# Side-chain swaps in a minibinder against an S4 domain-containing protein

The target was an RNA-binding S4 domain-containing protein from a candidate division Zixibacteria bacterium, and the sequence used may be just one domain of it.

Target sequence: MRIDDYLSTVFLIKRRTVAKDWIQAGKVRLNGGRTKPGHDVNAGDLIEIYYKNHKLKVEVLEVPGKSIPKAQAENYYKPIEDLEV

The site included a mostly hydrophobic stretch ending in basic residues (V10 to R15), a helical patch (K70 to E74), and strand residues such as Y51, H54, Y77, P79 and E84. The binder, a 93-residue minibinder, faced it mainly with helices 3 and 4.

Starting binder: QQHQQRLNFSARTRRTIRRAIREIAALVEAGELEAAEAAARRYVDEMMDEDDAGHELAVKARVLRQRYSSEESLERYFRLLIPLLRDALRRSQ

A model of the two together, with the target as the first chain:
């Protein structure tokens, strides 16, 4: 699954188009580096997201095969850091 | 770290936060921790669909729940969640 699709599918970023824009702007890091919207995500990957007011770092637990309910989102990632900015 | 920016919630999102604080705090005070957790999940899910600031607040609330994920940690979760919501509402004024 592409990282732009993953981030929206697990509700970490509101929409896929927003995720694409943020990745291109450098607000999303994959395994410590810049990435591109089409890069595949795998279990064990580390994703950093620079929101307006905080930075979140998560470990990917599972890649969904399709759309998921909001209530299941927590099954797909584990927070590592959540820092105010 | 010195400054927190003002939060720009829509009127709908501000109402959602106020309702969440009221219902969750009342259930926690009544000792109804499982009902409070279910209410928190409903309000977090509602904020996920609202404005961008509401979505980011909902992500923070979900991450907090994952950090305090056991039944034994529910009281600690609410001791952190309720101030998180109150501070967000205060900063939006």
């Amino acid at each position: 699954m592409r990282i732009d699709d993953y981030l929206s599918t697990v509700f970490l970023i509101k929409r896929r188009t927003v995720a694409k824009d943020w990745i291109q702007a450098g607000k999303v890091r994959l395994n410590g580096g810049r990435t591109k919207p089409g890069h595949d995500v795998n279990a064990g990957d580390l994703i950093e997201i620079y929101y307006k007011n905080h930075k979140l770092k998560v470990e990917v637990l599972e890649v969904p095969g399709k759309s998921i309910p909001k209530a299941q989102a927590e099954n797909y990632y584990k927070p590592i850091e959540d820092l105010e900015v | 770290q010195q400054h927190q920016q003002r939060l720009n919630f829509s009127a709908r999102t501000r109402r959602t936060i106020r309702r969440a604080i009221r219902e969750i705090a009342a259930l926690v005070e009544a000792g109804e921790l499982e009902a409070a957790e279910a209410a928190a999940r409903r309000y977090v899910d509602e904020m996920m669909d609202e404005d961008d600031a509401g979505h980011e607040l909902a992500v923070k609330a979900r991450v907090l729940r994952q950090r305090y994920s056991s039944e034994e940690s529910l009281e600690r979760y609410f001791r952190l969640l309720i101030p998180l919501l109150r501070d967000a509402l205060r900063r939006s004024q």

All structures and binding effects described here were inferred by computation, and none was observed experimentally. Each round made one swap in the best design so far.

## Round 1: H55F

H55F, in binder helix 4, strongly outperformed the starting design in silico. Histidine had packed against the target's F11, I13 and K14 and hydrogen-bonded to the F11 backbone. Phenylalanine gave up that bond but kept the packing and extended it to L12. The binder's M48 also gained contact with F11 and a backbone hydrogen bond to K14. A nonpolar ring probably suited this greasy loop better, and F55 was carried forward.

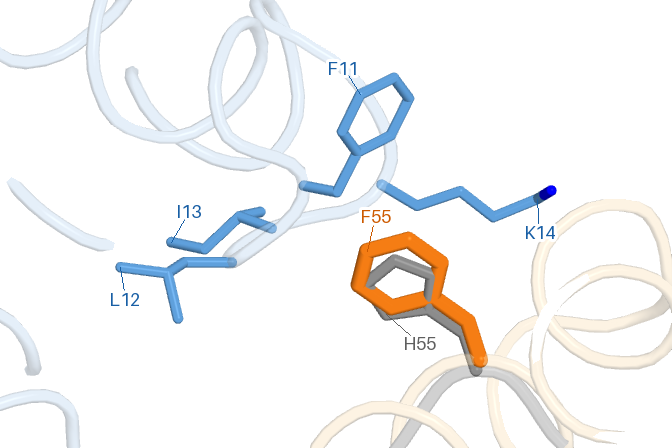
H55F beside target F11, L12, I13 and K14, with the old side chain gray, the new one orange and target residues blue. In every panel, a dashed line is a polar contact in that particular model; the discussion ignores those that don't recur across predictions.

## Round 2: F55V

Swapping F55 for valine was expected to hurt binding badly. Of the target loop from F11 to K14, the short side chain touched only K14. Hydrogen bonds from binder M48 to K14 and from Q66 to Y77 also disappeared, and new ones from E56 to the target's N53 and H54 did not compensate. Valine was hydrophobic but apparently too small to cover the loop.

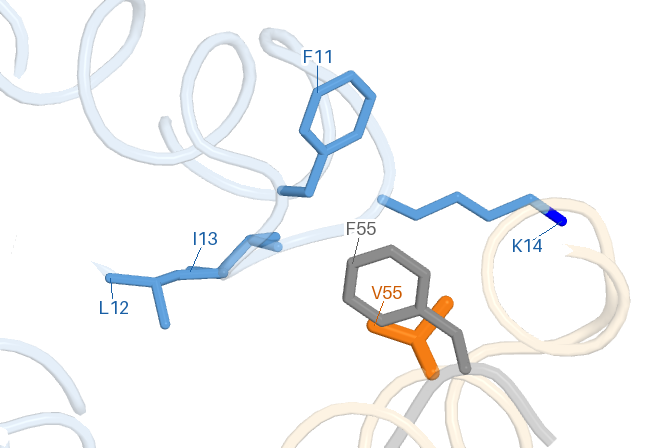
F55V with target F11, L12, I13 and K14.

## Round 3: Q66N

Q66N, farther along helix 4, underperformed the best design so far in silico. Glutamine had lain against the target's E74 and P79 and hydrogen-bonded to the Y77 backbone. Asparagine retained only the P79 contact. It offered the same amide on a chain one carbon shorter, so lost reach was the likely cause.

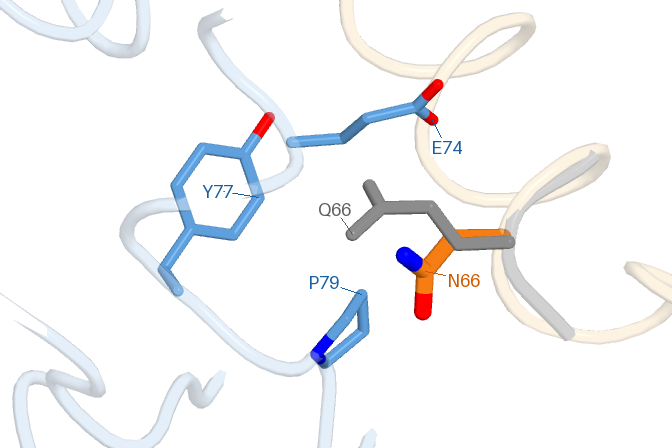
Q66N with target E74, Y77 and P79.

## Round 4: F55M

With F55M, the design fell far behind in silico. Methionine still touched the target's I13 and K14, but traded F11 and L12 for W22 and Y51. Binder M48 lost its backbone bond to K14, while L7 and E56 picked up contacts around the target's N53. The flexible chain found other hydrophobic partners, yet these seemed a poor substitute for a flat ring on the loop.

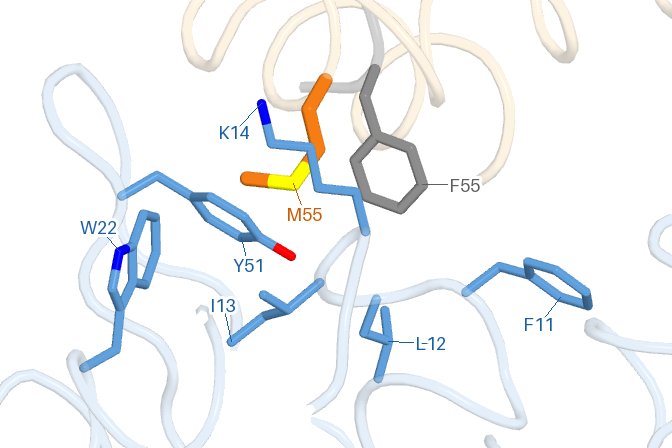
F55M with target F11, L12, I13, K14, W22 and Y51.

## Round 5: M48E

A large loss of binding was expected from M48E, in helix 3. Methionine had rested on both F11 and K70 of the target, with its backbone bonded to K14. Glutamate formed a salt bridge with K70 but let go of F11 and K14. The binder also lost its R41–E74 salt bridge, D45–K70 packing and E50–K14 backbone bond. A charge next to the hydrophobic patch may have unsettled this whole side of the interface.

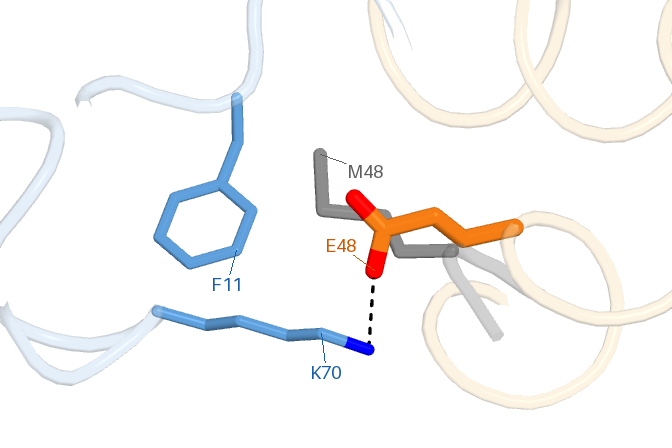
M48E with target F11 and K70.

## Round 6: D49H

D49H, at the next position in helix 3, underperformed by a wide margin in silico. Aspartate had made a salt bridge with the target's K70, which histidine replaced with a hydrogen bond and packing. Binder D52 gained a salt bridge to K14, while M48 lost its backbone bond there. A largely neutral ring was probably a weaker partner for K70 than a carboxylate.

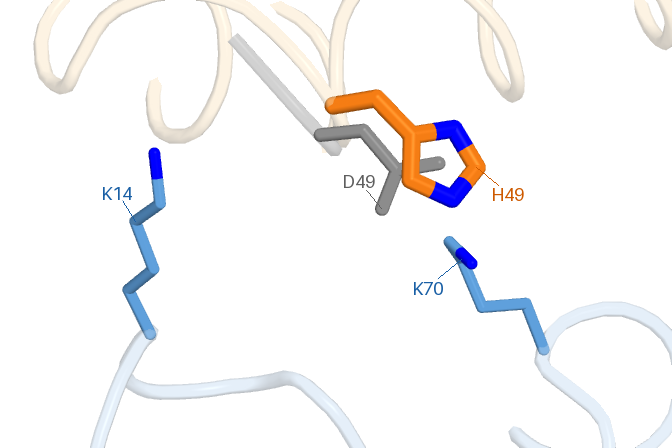
D49H with target K14 and K70.

## Round 7: E56R

Reversing a charge in helix 4 with E56R was expected to hurt. Both glutamate and arginine packed against the target's Y51, so the contacts did not explain the drop. A positive charge may have been less welcome near the target's K52, but that remained a guess.

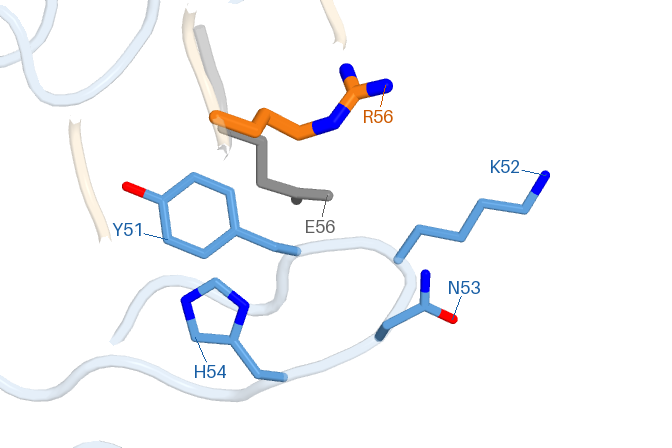
E56R with target Y51, K52, N53 and H54.

## Round 8: F55L

The F55L design did far worse in silico than the best design so far. Leucine held on to the target's I13 and K14 but missed F11 and L12. As with valine, the binder's M48–K14 and Q66–Y77 hydrogen bonds gave way, and E56 bonded to N53 and H54. Even a fairly large aliphatic side chain seemed unable to match the ring's shape.

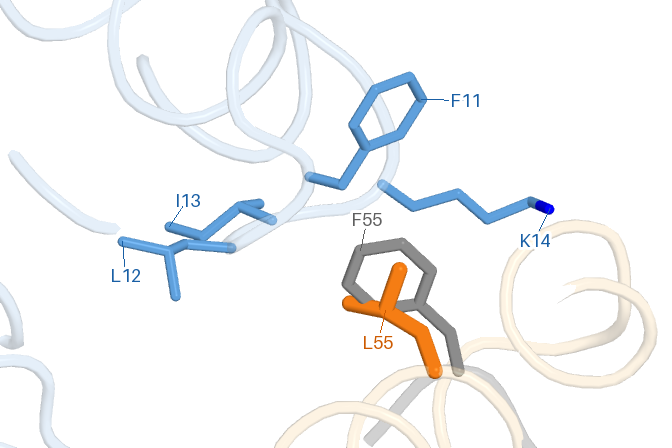
F55L with target F11, L12, I13 and K14.

## Round 9: F55N

Asparagine in place of F55 was expected to hurt substantially. It hydrogen-bonded to the target backbone at F11 and K14, but packed only on K14, and binder M48 again lost its backbone bond. Like the original histidine, it suggested that polar bonds to this loop were worth less than broad nonpolar coverage.

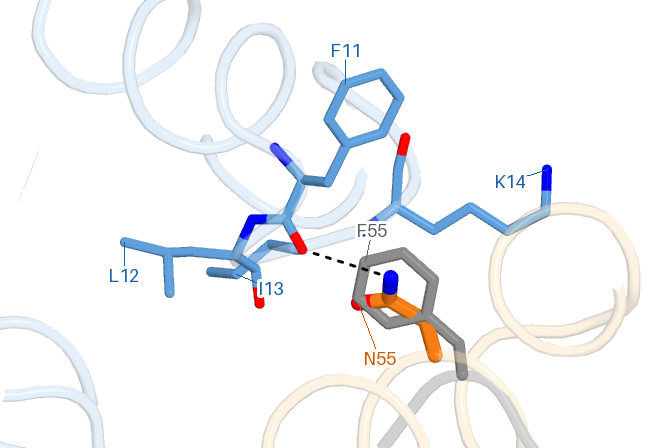
F55N with target F11, L12, I13 and K14.

## Round 10: D45F

D45F, in helix 3, outperformed the best design so far in silico. Aspartate had leaned on the target's K70 without forming a salt bridge, whereas phenylalanine covered both K70 and A71. Binder V59 gained packing on Y51, and R62 moved its hydrogen bonding from the K70 backbone to that of V10 and F11. The ring plausibly suited the lysine's hydrocarbon stem and the neighbouring alanine, though the other shifts may have contributed. F45 was carried forward alongside F55.

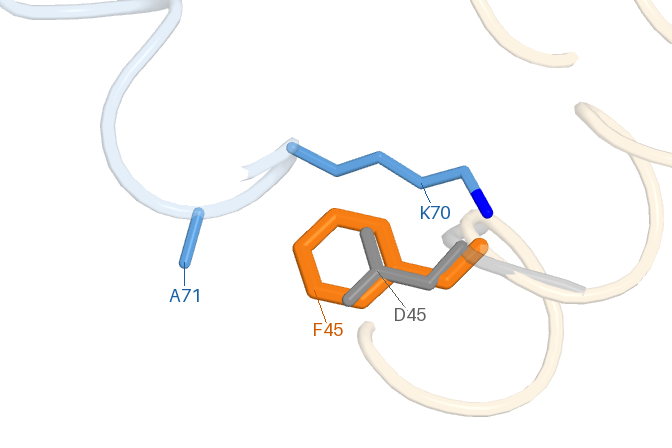
D45F with target K70 and A71.

## Round 11: K60Y

The helix 4 swap K60Y was expected to hurt binding. Lysine had packed on the target's H54 and formed a salt bridge with E84. Tyrosine kept H54 and reached L83, but could not pair charges with E84. Despite scattered new contacts elsewhere, binder V59 left Y51 and R62 lost its bond to V10 and its packing on F11. Either the missing charge or these shifts could have accounted for the setback.

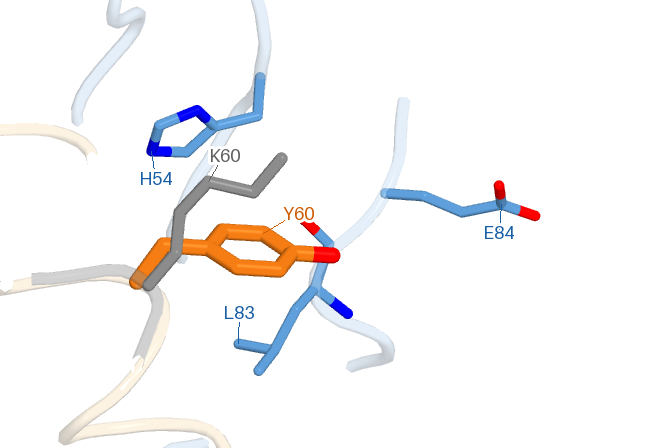
K60Y with target H54, L83 and E84.

## Round 12: Q66Y

Q66Y performed about as well in silico as the best design so far. By now glutamine packed on the target's E74, Y77 and P79 and hydrogen-bonded to both the backbone and side chain of Y77. Tyrosine instead lay against K78 and P79, while binder R62 gained a salt bridge with E74. The new contacts perhaps offset the lost ones, and Q66 stayed.

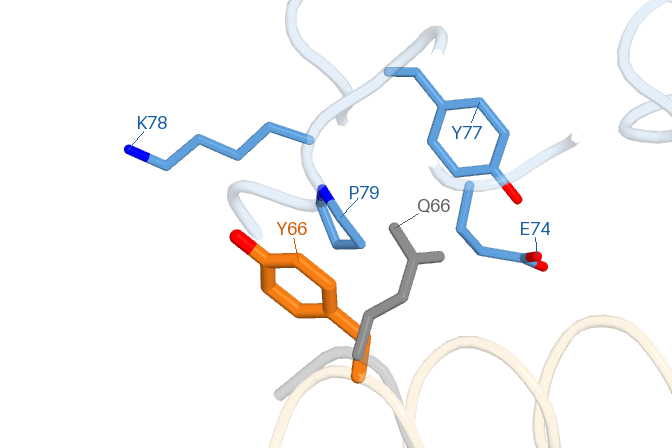
Q66Y with target E74, Y77, K78 and P79.

## Round 13: Q66K

Lysine at the same position, Q66K, underperformed in silico. It touched the target's P79 and hydrogen-bonded to the E74 backbone, but lost glutamine's hold on Y77. Binder R62 again paired with E74. Since tyrosine had also released Y77 without penalty, that loss was not the whole explanation. Lysine and asparagine may simply have lacked a broad ring to make up for it.

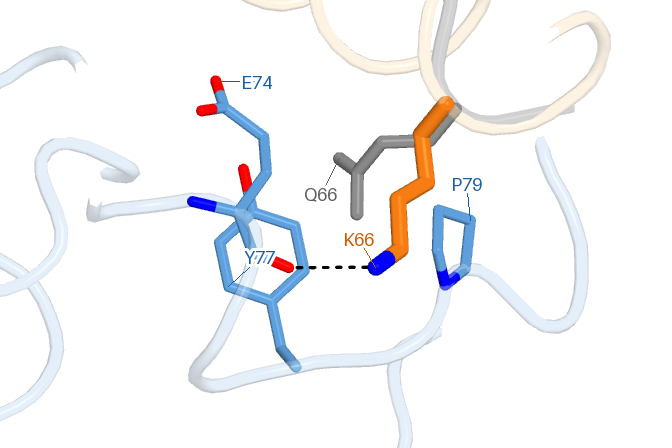
Q66K with target E74, Y77 and P79.

## Round 14: E50D

No real change in binding was expected from E50D, in the loop between helices 3 and 4. Both residues hydrogen-bonded to the target's K14 through their own backbone, which probably made side-chain length unimportant. E50 was retained.

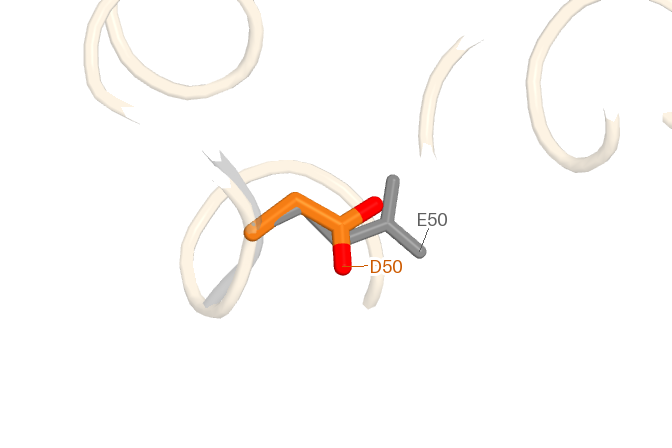
E50D, with no target residue close enough to be drawn.

## Round 15: R62K

R62K, in helix 4, underperformed severely in silico. Arginine had hydrogen-bonded to the target backbone at V10 and F11, packed on F11 and bonded to Y77. Lysine replaced all of this with a salt bridge to E74. The charge was unchanged, so arginine's value likely lay in its long reach and flat guanidinium group, which can donate hydrogen bonds in several directions.

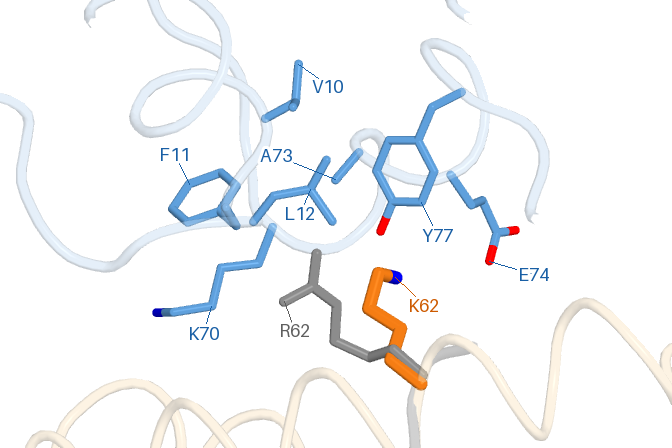
R62K with target V10, F11, L12, K70, A73, E74 and Y77.

## Round 16: Q5Y

In helix 1, Q5Y left the design essentially level in silico. Glutamine had only grazed the target's K52, and tyrosine settled against N53. A contact at the rim of the interface seemed to add little, and the swap was not kept.

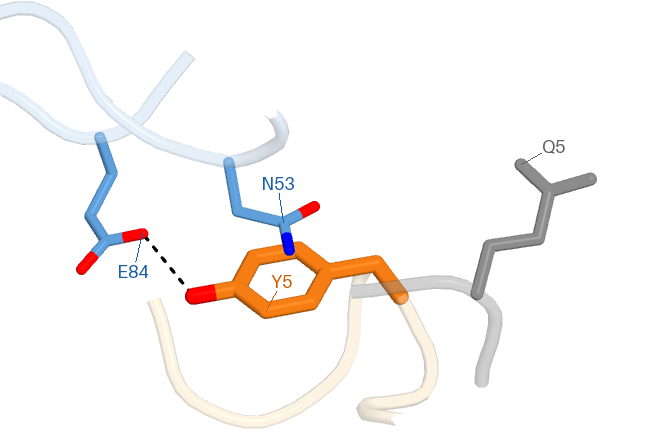
Q5Y with target N53 and E84, the old binder laid onto the new pose.

## Round 17: D52E

D52E, near the start of helix 4, was expected neither to help nor to hurt. Aspartate's salt bridge with the target's R15 gave way to glutamate packing on K14. Either acid appeared acceptable beside these basic residues, and D52 remained.

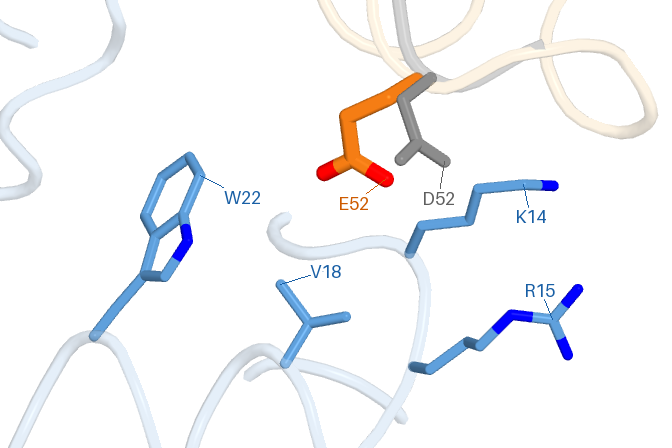
D52E with target K14, R15, V18 and W22.

## Round 18: D49Y

The expected cost of D49Y was large. Like histidine before it, tyrosine packed on the target's K70 and hydrogen-bonded to it, but removed the salt bridge. Binder D52 also switched partners from R15 to K14. Both results pointed to a need for negative charge at position 49, even though a ring had suited position 45 against the same lysine.

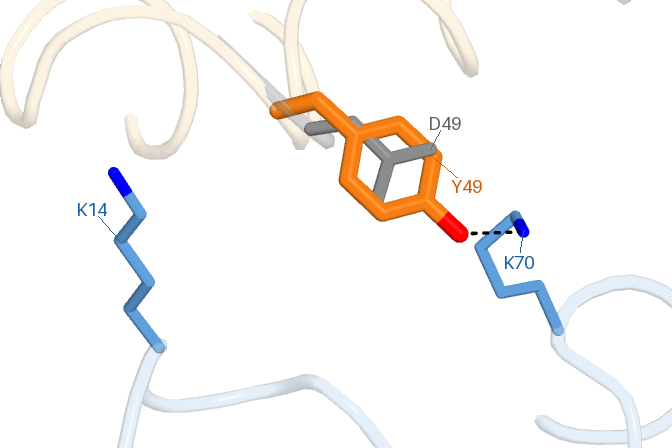
D49Y with target K14 and K70.

## Round 19: F55Y

Adding a hydroxyl through F55Y made the design underperform sharply in silico. Tyrosine resembled the original histidine, packing on the target's F11, I13 and K14 and bonding to the F11 backbone while missing L12. Binder V59 lost Y51 and R62 lost V10, although D52 and Q66 gained polar contacts. The hydroxyl may have pulled the ring out of place. Of all the residues tried at this position, only phenylalanine packed on L12.

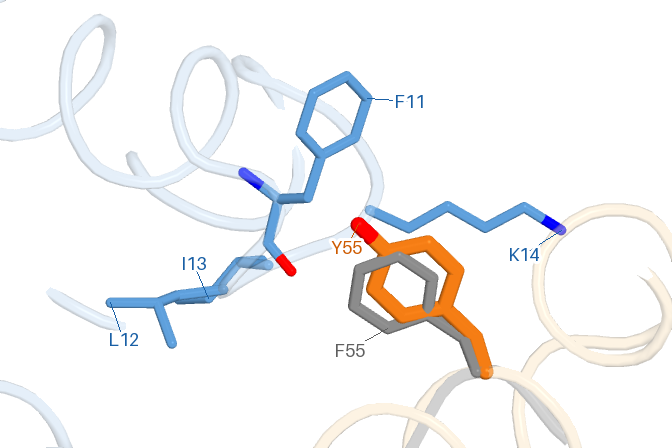
F55Y with target F11, L12, I13 and K14.

## The resulting design

The best design overall carried H55F and D45F. It far outperformed the starting binder in silico, and its interface was predicted with confidence.

Final binder: QQHQQRLNFSARTRRTIRRAIREIAALVEAGELEAAEAAARRYVFEMMDEDDAGFELAVKARVLRQRYSSEESLERYFRLLIPLLRDALRRSQ

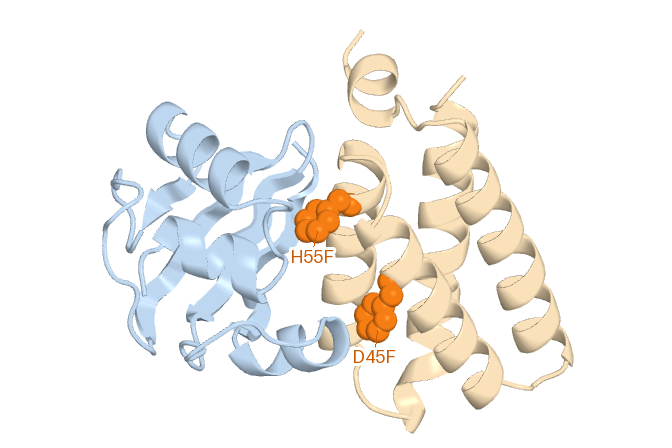
The whole final complex, with the target pale blue, the binder pale orange and the H55F and D45F side chains as orange spheres.

## What this target wants from a binder

The predictions favored a nonpolar centre on the target's F11 to K14 loop. Binder position 55 needed phenylalanine, with aliphatic residues, polar residues and even tyrosine all faring far worse. Beside it, methionine at 48 spanned F11 and K70, and a second phenylalanine at 45 covered K70 and A71. Binder V59 and V63 added packing on the target's strands, though neither was varied.

Around that centre, the predictions favored specific polar partners: aspartate at 49 for the target's K70, lysine at 60 for E84, and arginine at 62 for the V10 and F11 backbone and Y77. Glutamate was preferred to arginine at 56, while position 66 accepted glutamine or tyrosine better than asparagine or lysine. Positions 5, 50 and 52 tolerated the swaps tried.

The changes to avoid, on these predictions, were replacing F55, putting an acid at 48, trading the charge at 49 or 60 for a ring, and treating lysine as a stand-in for R62. A new hydrogen bond or salt bridge was no assurance of better predicted binding, especially when it came at the expense of packing on the target's hydrophobic loop.